Q: The target is a DUF7693 domain-containing protein, and the binder is a 94-residue minibinder.
Target sequence: MPCLNARDVCQRLRDAALGVYPLRPGASHSGAGQVQVDIEGWQLLLDFDGRHLHHCQSCRSAEGDVWQLDTRQRFGTDPVSLLSTWELAQIEKLLKEAV
Starting binder sequence: SAEDAEIAAFDRELNERSRRAKERIRAFGDDELLPRMVERLDDADRERAKGLAAADTYEDKLFVLENAARFIDFQIRDFEPHARILEALRRLAQ

The predicted pose of the binder on its target:
């Protein structure tokens, strides 16, 4: 059974950065410092402070598979850290426009 | 212990590697992405320090340092092609 890993989540963010899929507000809105977004059916909870994207806290795929950031010892690598700076800047621009 | 000394030496090496990368990026001049690259390295240095403080074992500390090393190396590789393009543009603008 395939499980989501950090690279899968990173690739979904990459698809949004490249314009392959639109980035939309998610099913619910989180409080300050966090935003939920939808990228072609995948729901991501992102630590975004209005200027910079810091972490991806969790993700649920369209198929229902889940991934969560392990904050205890940083196991599983944060998907945001895998983005190039150009890709990250594109995501941050999209987040400012969507939320 | 020998393990403690090894961890400390690795951490010092990463501090120096990150410092040199930031110096190279800053020296390149003003561009929209360059400040963000420096900020990512600063953030990663802070996260490495937090991870080392939280880790209880040699293996966990080594994991923190290895992850940090990969990130620093990735940022350097991310910067190098960008720097070549910007340098070429600067020569054309002279």
């Amino acid at each position: 059974m395939p499980c989501l890993n950090a690279r899968d989540v990173c690739q979904r963010l990459r698809d949004a950065a490249l314009g392959v899929y639109p980035l939309r507000p998610g099913a619910s809105h989180s409080g300050a410092g966090q935003v939920q977004v939808d990228i072609e059916g995948w729901q991501l909870l992102l630590d975004f402070d209005g200027r910079h994207l810091h972490h991806c806290q969790s993700c649920r795929s369209a198929e229902g598979d889940v991934w969560q950031l392990d904050t205890r010892q940083r196991f599983g690598t944060d998907p945001v850290s895998l983005l190039s700076t150009w890709e990250l800047a594109q995501i941050e621009k999209l987040l400012k426009e969507a939320v | 212990s020998a393990e403690d000394a090894e961890i400390a030496a690795f951490d010092r090496e990463l501090n120096e590697r990150s410092r040199r990368a930031k110096e190279r990026i800053r020296a390149f001049g003003d561009d929209e992405l360059l400040p963000r690259m420096v900020e990512r390295l600063d953030d990663a240095d802070r996260e490495r320090a937090k991870g080392l403080a939280a880790a209880d074992t040699y293996e966990d500390k080594l994991f923190v340092l290895e992850n940090a090393a990969r990130f620093i190396d990735f940022q350097i590789r991310d910067f190098e092609p960008h720097a070549r393009i910007l340098e070429a543009l600067r020569r054309l603008a002279q």
What is this target, and what does its site look like?

A: DUF marks a domain of unknown function, and the sequence may be one domain of a larger protein. The site centers on a target helix running from Val80 through Thr85, Trp86 and Leu88 to Glu92. Around it lie loop residues Arg51, His52 and Arg72 to Phe75, and the strand residues His54 and His55. It mixes greasy, polar and charged surface. Structures and outcomes alike are computed: each verdict sums up how a model sees the interface, and nothing is measured in a lab.

Q: How does the starting binder meet it?

A: With two helices. On helix 2, Leu33 packs against the target's Trp86, Arg36 pairs with Glu92, and Arg40 hydrogen-bonds to Thr85. On helix 3, Phe63, Phe71 and Phe74 supply aromatic packing, while Asp78 hydrogen-bonds to Thr85.

Q: The first design puts serine in place of Arg40, in helix 2. What happens?

A: Predicted affinity decreases sharply, so the start remains the best design so far. Arg40 hydrogen-bonds to Thr85 and to the backbone of Val80 and Leu83, and packs on Thr85 and Leu88. With Ser40 the model no longer places the binder confidently. Serine is probably too short and, being uncharged, too weak a partner to replace arginine here.

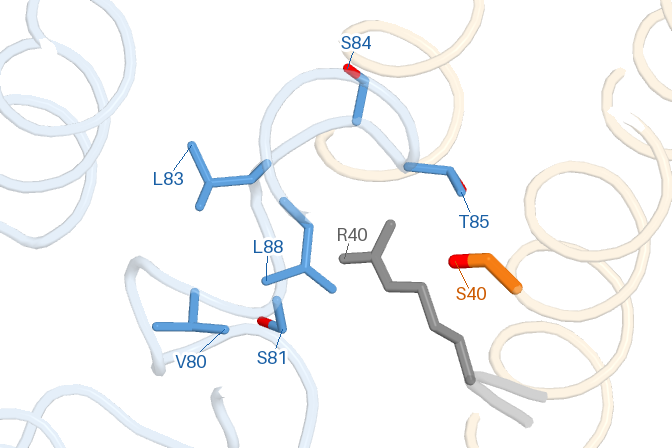
Serine in place of Arg40, with the old side chain gray, the new one orange and target residues including Val80, Leu83, Thr85 and Leu88 blue. These views use one predicted model apiece and draw its polar contacts as dashes; a bond that most other predictions lack is treated as absent in the text.

Q: Next, glutamate in place of Gly51, at the far end of helix 2?

A: This mutation brings a predicted gain and is carried forward. Gly51 has no steady contact with the target; Glu51 only grazes Arg74 and Phe75. A negative charge near the target's positive Arg74 may help, though so light a contact explains little with certainty.

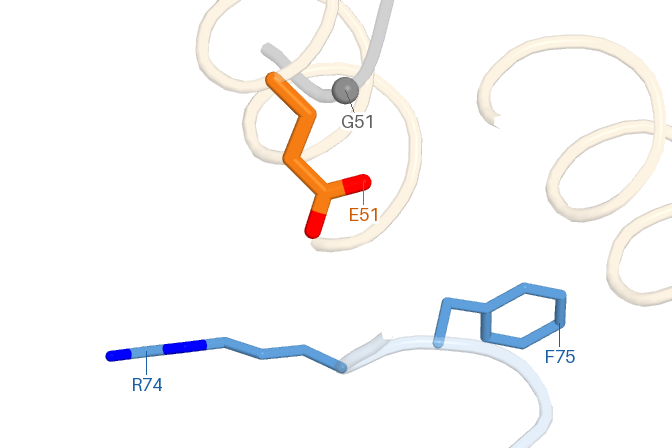
Glutamate in place of Gly51, near the target's Arg74 and Phe75.

Q: Three mutations in helix 3 follow together: aspartate in place of Tyr58, tyrosine in place of His82 and arginine in place of Leu89.

A: The design ranks better, and all three join Glu51 in the best design so far. None of these positions steadily touches the target before or after, so the contacts don't explain the gain, and no single mutation can be credited.

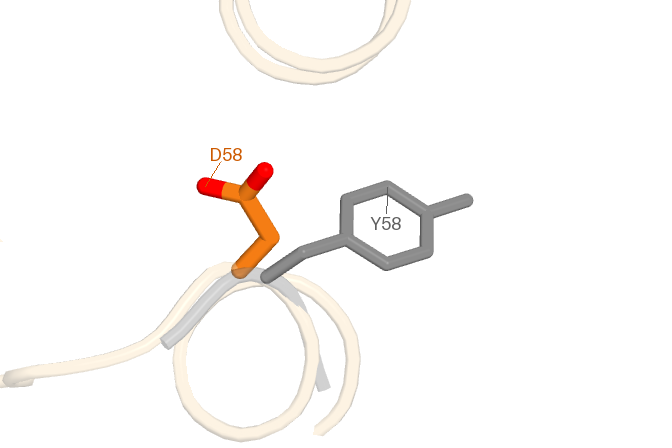
Aspartate in place of Tyr58, with the old binder laid onto the new pose and no target residue close enough to draw.

Q: What does leucine do in place of Phe71, in the middle of helix 3?

A: It is predicted to destabilize the complex, so Phe71 stays. Phe71 packs on the target's Phe75 and Ser81; Leu71 keeps Phe75 but loses Ser81. Nearby, the binder's Gln75 also loses its hydrogen bond to Thr85. Leucine is smaller and not aromatic, which may leave this patch less well covered.

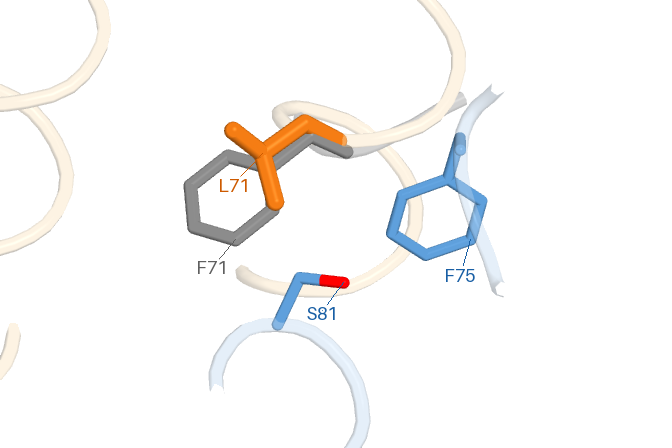
Leucine in place of Phe71, beside the target's Phe75 and Ser81.

Q: Now glutamine in place of Met37, histidine in place of Glu47 and isoleucine in place of Arg70, all at once?

A: A large predicted loss; none is kept. Yet Gln37 still packs on Thr85, and Ile70 still packs on Phe75. His47 trades a hydrogen bond to His55 for contacts with Gln73, and the binder's Asn67 stops packing on Phe75. These modest shifts don't clearly account for so large a drop, and the three can't be separated.

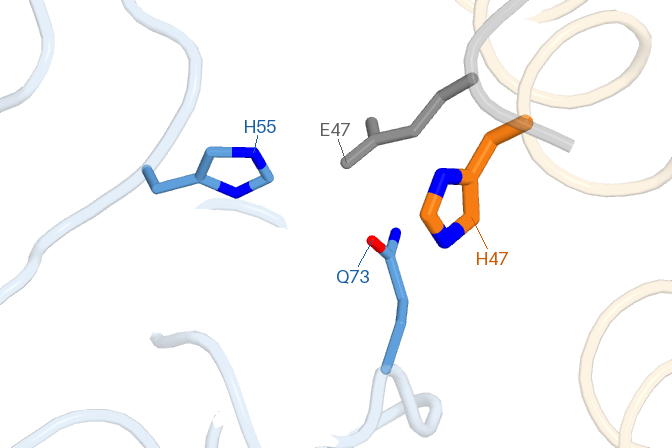
Histidine in place of Glu47, near the target's His55 and Gln73.

Q: And phenylalanine in place of Glu47, histidine in place of Ala68 and glutamate in place of Asp78?

A: Predicted affinity barely moves, and the best design so far is unchanged. Phe47 packs on His55 where Glu47 hydrogen-bonds to it, and position 68 touches nothing. Glu78 keeps Asp78's hydrogen bonds to Thr85, side chain and backbone, probably because it carries the same acidic group. Phe74 loses its packing on Leu82, and Gln75 its bond to Thr85, without a clear penalty.

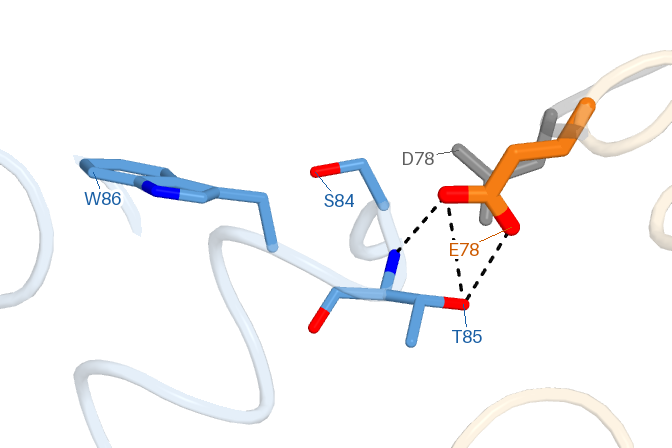
Glutamate in place of Asp78, near the target's Ser84, Thr85 and Trp86.

Q: Back in helix 2, isoleucine replaces Arg36, serine replaces Asp43 and histidine replaces Glu47.

A: This design ranks far worse and is dropped. Arg36 packs on His52 and Thr85 and forms a salt bridge with Glu92, Asp43 lightly touches His54, and Glu47 bonds to His55. The new pose is too uncertain to read. Isoleucine has no charge to offer Glu92, a likely part of the problem, but the mutations come as a set.

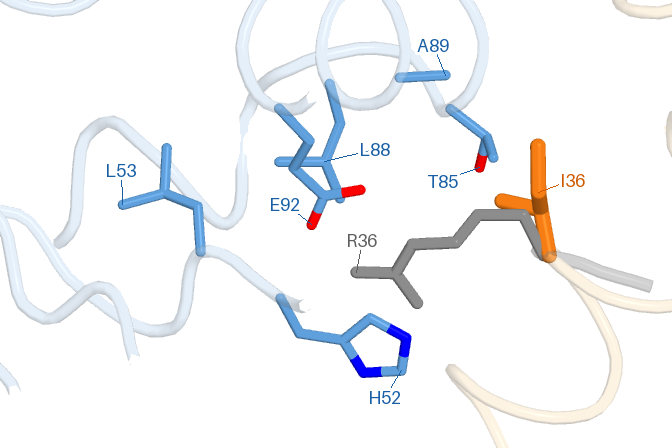
Isoleucine in place of Arg36, laid onto the earlier design's pose near the target's His52, Thr85 and Glu92.

Q: What about lysine in place of Leu33, glycine in place of Asp43 and alanine in place of Asp78?

A: Predicted affinity falls steeply, and the best design so far stands. Leu33 packs on Thr85 and Trp86, while Asp78 packs on Ser84 and hydrogen-bonds to Thr85. No reliable pose replaces these contacts. Lysine puts charge in a greasy spot and alanine cannot make side-chain hydrogen bonds; either could contribute.

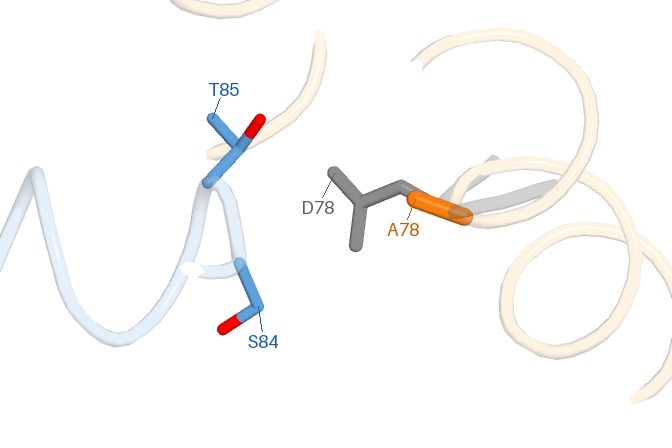
Alanine in place of Asp78, laid onto the earlier design's pose near the target's Ser84 and Thr85.

Q: Three helix 3 mutations come next: leucine in place of Phe63, tyrosine in place of Phe74 and histidine in place of Gln75.

A: They are predicted to destabilize the complex strongly, so all three are set aside. Leu63 only brushes Arg74, where Phe63 packs. Tyr74 gains a hydrogen bond to the backbone of Leu82 but loses Leu83, and His75 bonds to the backbone of Ser81 instead of to Thr85. Weaker packing may outweigh the new bonds, though the mutations can't be told apart.

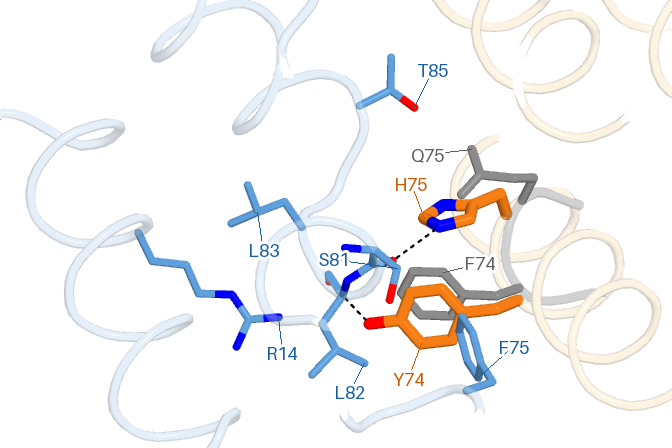
Tyrosine in place of Phe74 and histidine in place of Gln75, near the target's Phe75, Ser81, Leu82 and Thr85.

Q: And arginine in place of Leu62, also in helix 3?

A: The prediction is essentially level, so Leu62 stays. Neither residue steadily touches the target, which fits the lack of effect.

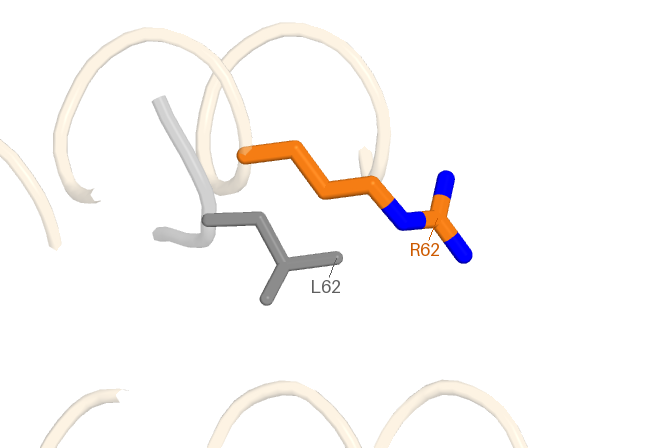
Arginine in place of Leu62, with no target residue close enough to draw.

Q: Leucine in place of Gln75, on its own?

A: Again there is no real predicted change, and the glutamine is retained. Its hydrogen bond to Thr85 disappears, as does Phe74's packing on Leu82. That bond therefore seems to add little in the predictions.

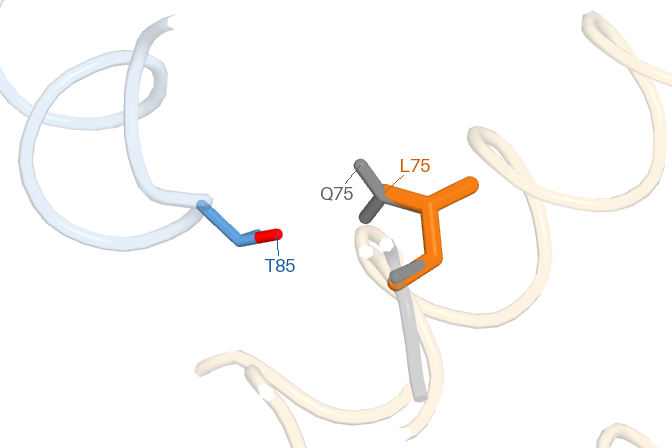
Leucine in place of Gln75, near the target's Thr85.

Q: Now threonine in place of Leu33, glutamine in place of Arg36 and leucine in place of Phe71, together?

A: A severe predicted loss, and nothing carries over. The mutations touch the packing on Trp86, the salt bridge with Glu92 and the packing on Phe75 and Ser81, and the model finds no dependable pose. Glutamine is polar but uncharged, so it cannot restore the salt bridge. Leu71 alone costs less than this, so it probably isn't the whole story.

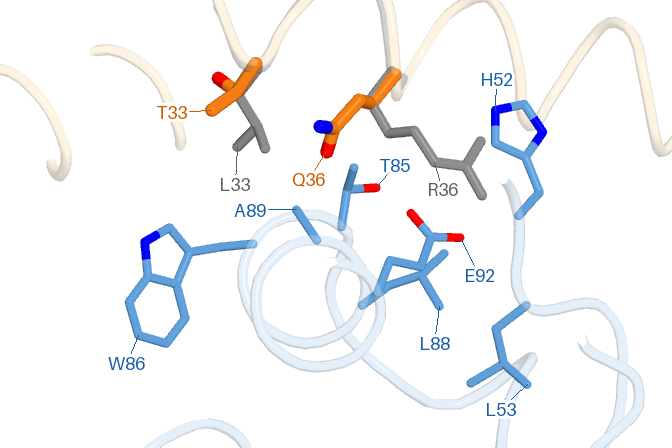
Glutamine in place of Arg36 and threonine in place of Leu33, laid onto the earlier design's pose near the target's Thr85, Trp86 and Glu92.

Q: What if threonine in place of Leu33 is the only mutation?

A: It ranks far worse even alone, so Leu33 stays. Thr33 still packs on Thr85 but loses Trp86, and the binder's Phe71 no longer packs on Phe75. Threonine is smaller and more polar, probably a poor match for the large aromatic Trp86.

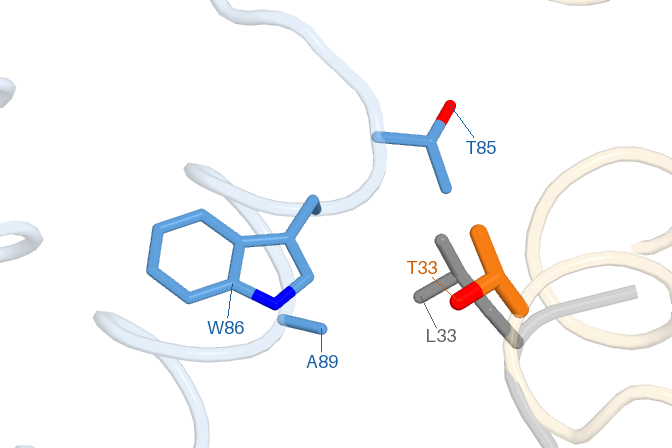
Threonine in place of Leu33, near the target's Thr85, Trp86 and Ala89.

Q: Tyrosine in place of Arg36, serine in place of Phe63 and tyrosine in place of Phe74?

A: Predicted affinity drops heavily, and the best design so far holds. The salt bridge with Glu92 and the packing on Arg74, Phe75, Leu82 and Leu83 are all put at risk, and no trustworthy pose emerges. Tyrosine lacks arginine's charge and serine is small and polar, but the blame can't be divided.

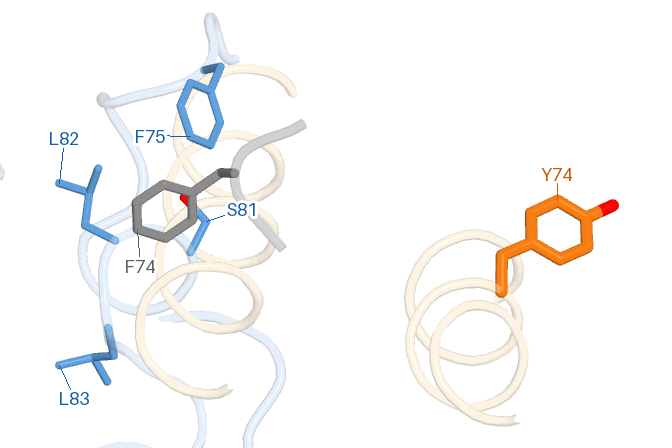
Tyrosine in place of Phe74, laid onto the earlier design's pose near the target's Phe75, Leu82 and Leu83.

Q: Histidine in place of Arg36, asparagine in place of Met37 and isoleucine in place of Arg40?

A: The complex is predicted to be strongly destabilized, so all three are rejected. They replace a run of contacts with His52, Thr85, Leu88 and Glu92, and the resulting pose can't be relied on. Isoleucine's side chain cannot hydrogen-bond as Arg40 does, a plausible cause given how poorly serine fares there.

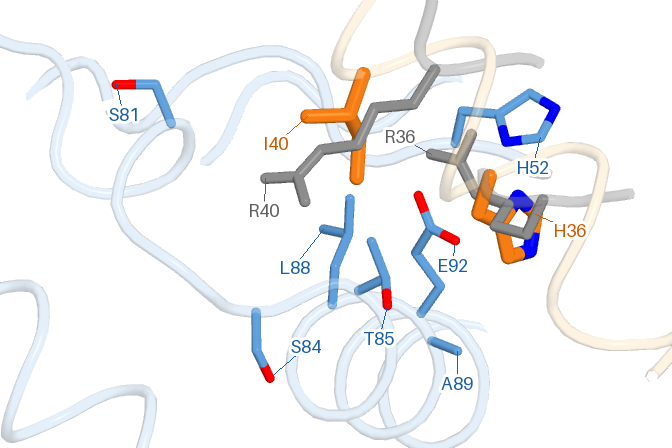
Isoleucine in place of Arg40 and histidine in place of Arg36, near the target's His52, Thr85, Leu88 and Glu92.

Q: Finally, methionine in place of Glu39, glutamate in place of Arg40 and valine in place of Phe63?

A: Another large predicted loss, with no mutation kept. Glu39 forms a salt bridge with Arg51 and hydrogen-bonds to His52; methionine has no charge for either role. Glu40 reverses arginine's charge, and Val63 is smaller than phenylalanine. The pose is again unclear, so their shares remain unknown.

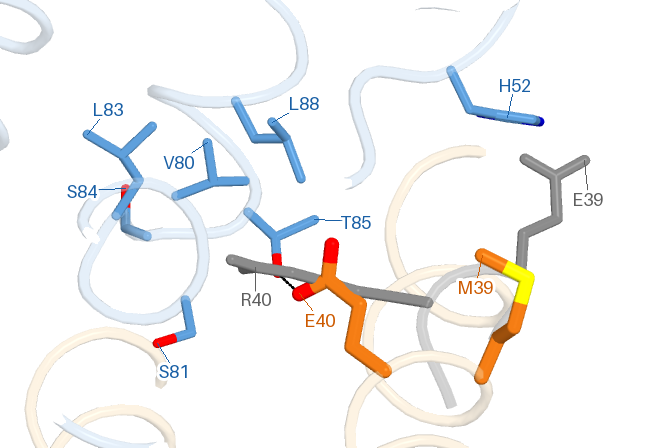
Glutamate in place of Arg40 and methionine in place of Glu39, near the target's His52, Val80, Leu83 and Thr85.

Q: Which design ends up best?

A: The one carrying Glu51, Asp58, Tyr82 and Arg89, which ranks far better than the start. Its modelled interface is confident, and also includes a salt bridge between the binder's Asp60 and the target's Arg72.
Final binder sequence: SAEDAEIAAFDRELNERSRRAKERIRAFGDDELLPRMVERLDDADRERAKELAAADTDEDKLFVLENAARFIDFQIRDFEPYARILEARRRLAQ

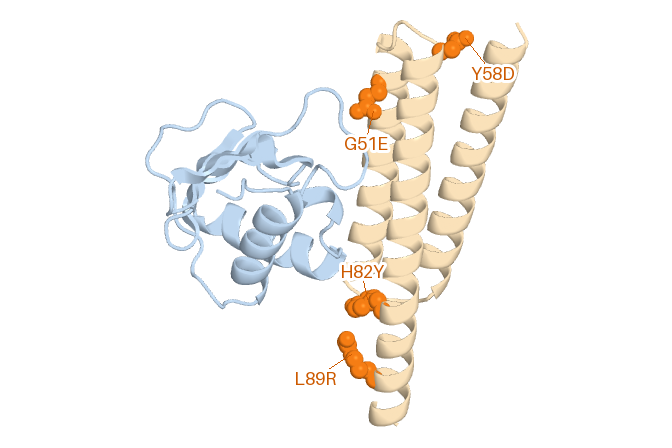
The whole final complex, with the target pale blue, the binder pale orange and the side chains that differ from the start shown as orange spheres.

Q: So what does this target want from a binder?

A: The predictions favor a greasy Leu33 against Trp86 and a long, positive Arg40 reaching Thr85 and the backbone of Val80 and Leu83; single mutations support both. They also favor an aromatic Phe71 against Phe75, at a smaller cost when lost. Arg36 facing Glu92 looks important, since isoleucine, glutamine, tyrosine and histidine all appear in failing sets, but it is never tested alone. The same caution covers Glu39, Phe63 and Phe74. At position 78 an acid seems to suit Thr85: glutamate sits in a level set, alanine in a poor one. Position 75 tolerates leucine. Away from the core, Glu51 helps by itself, while the gain from Asp58, Tyr82 and Arg89 is shared and unexplained. What to avoid, on these predictions, is a small polar residue at 33, or at 40 the loss of arginine.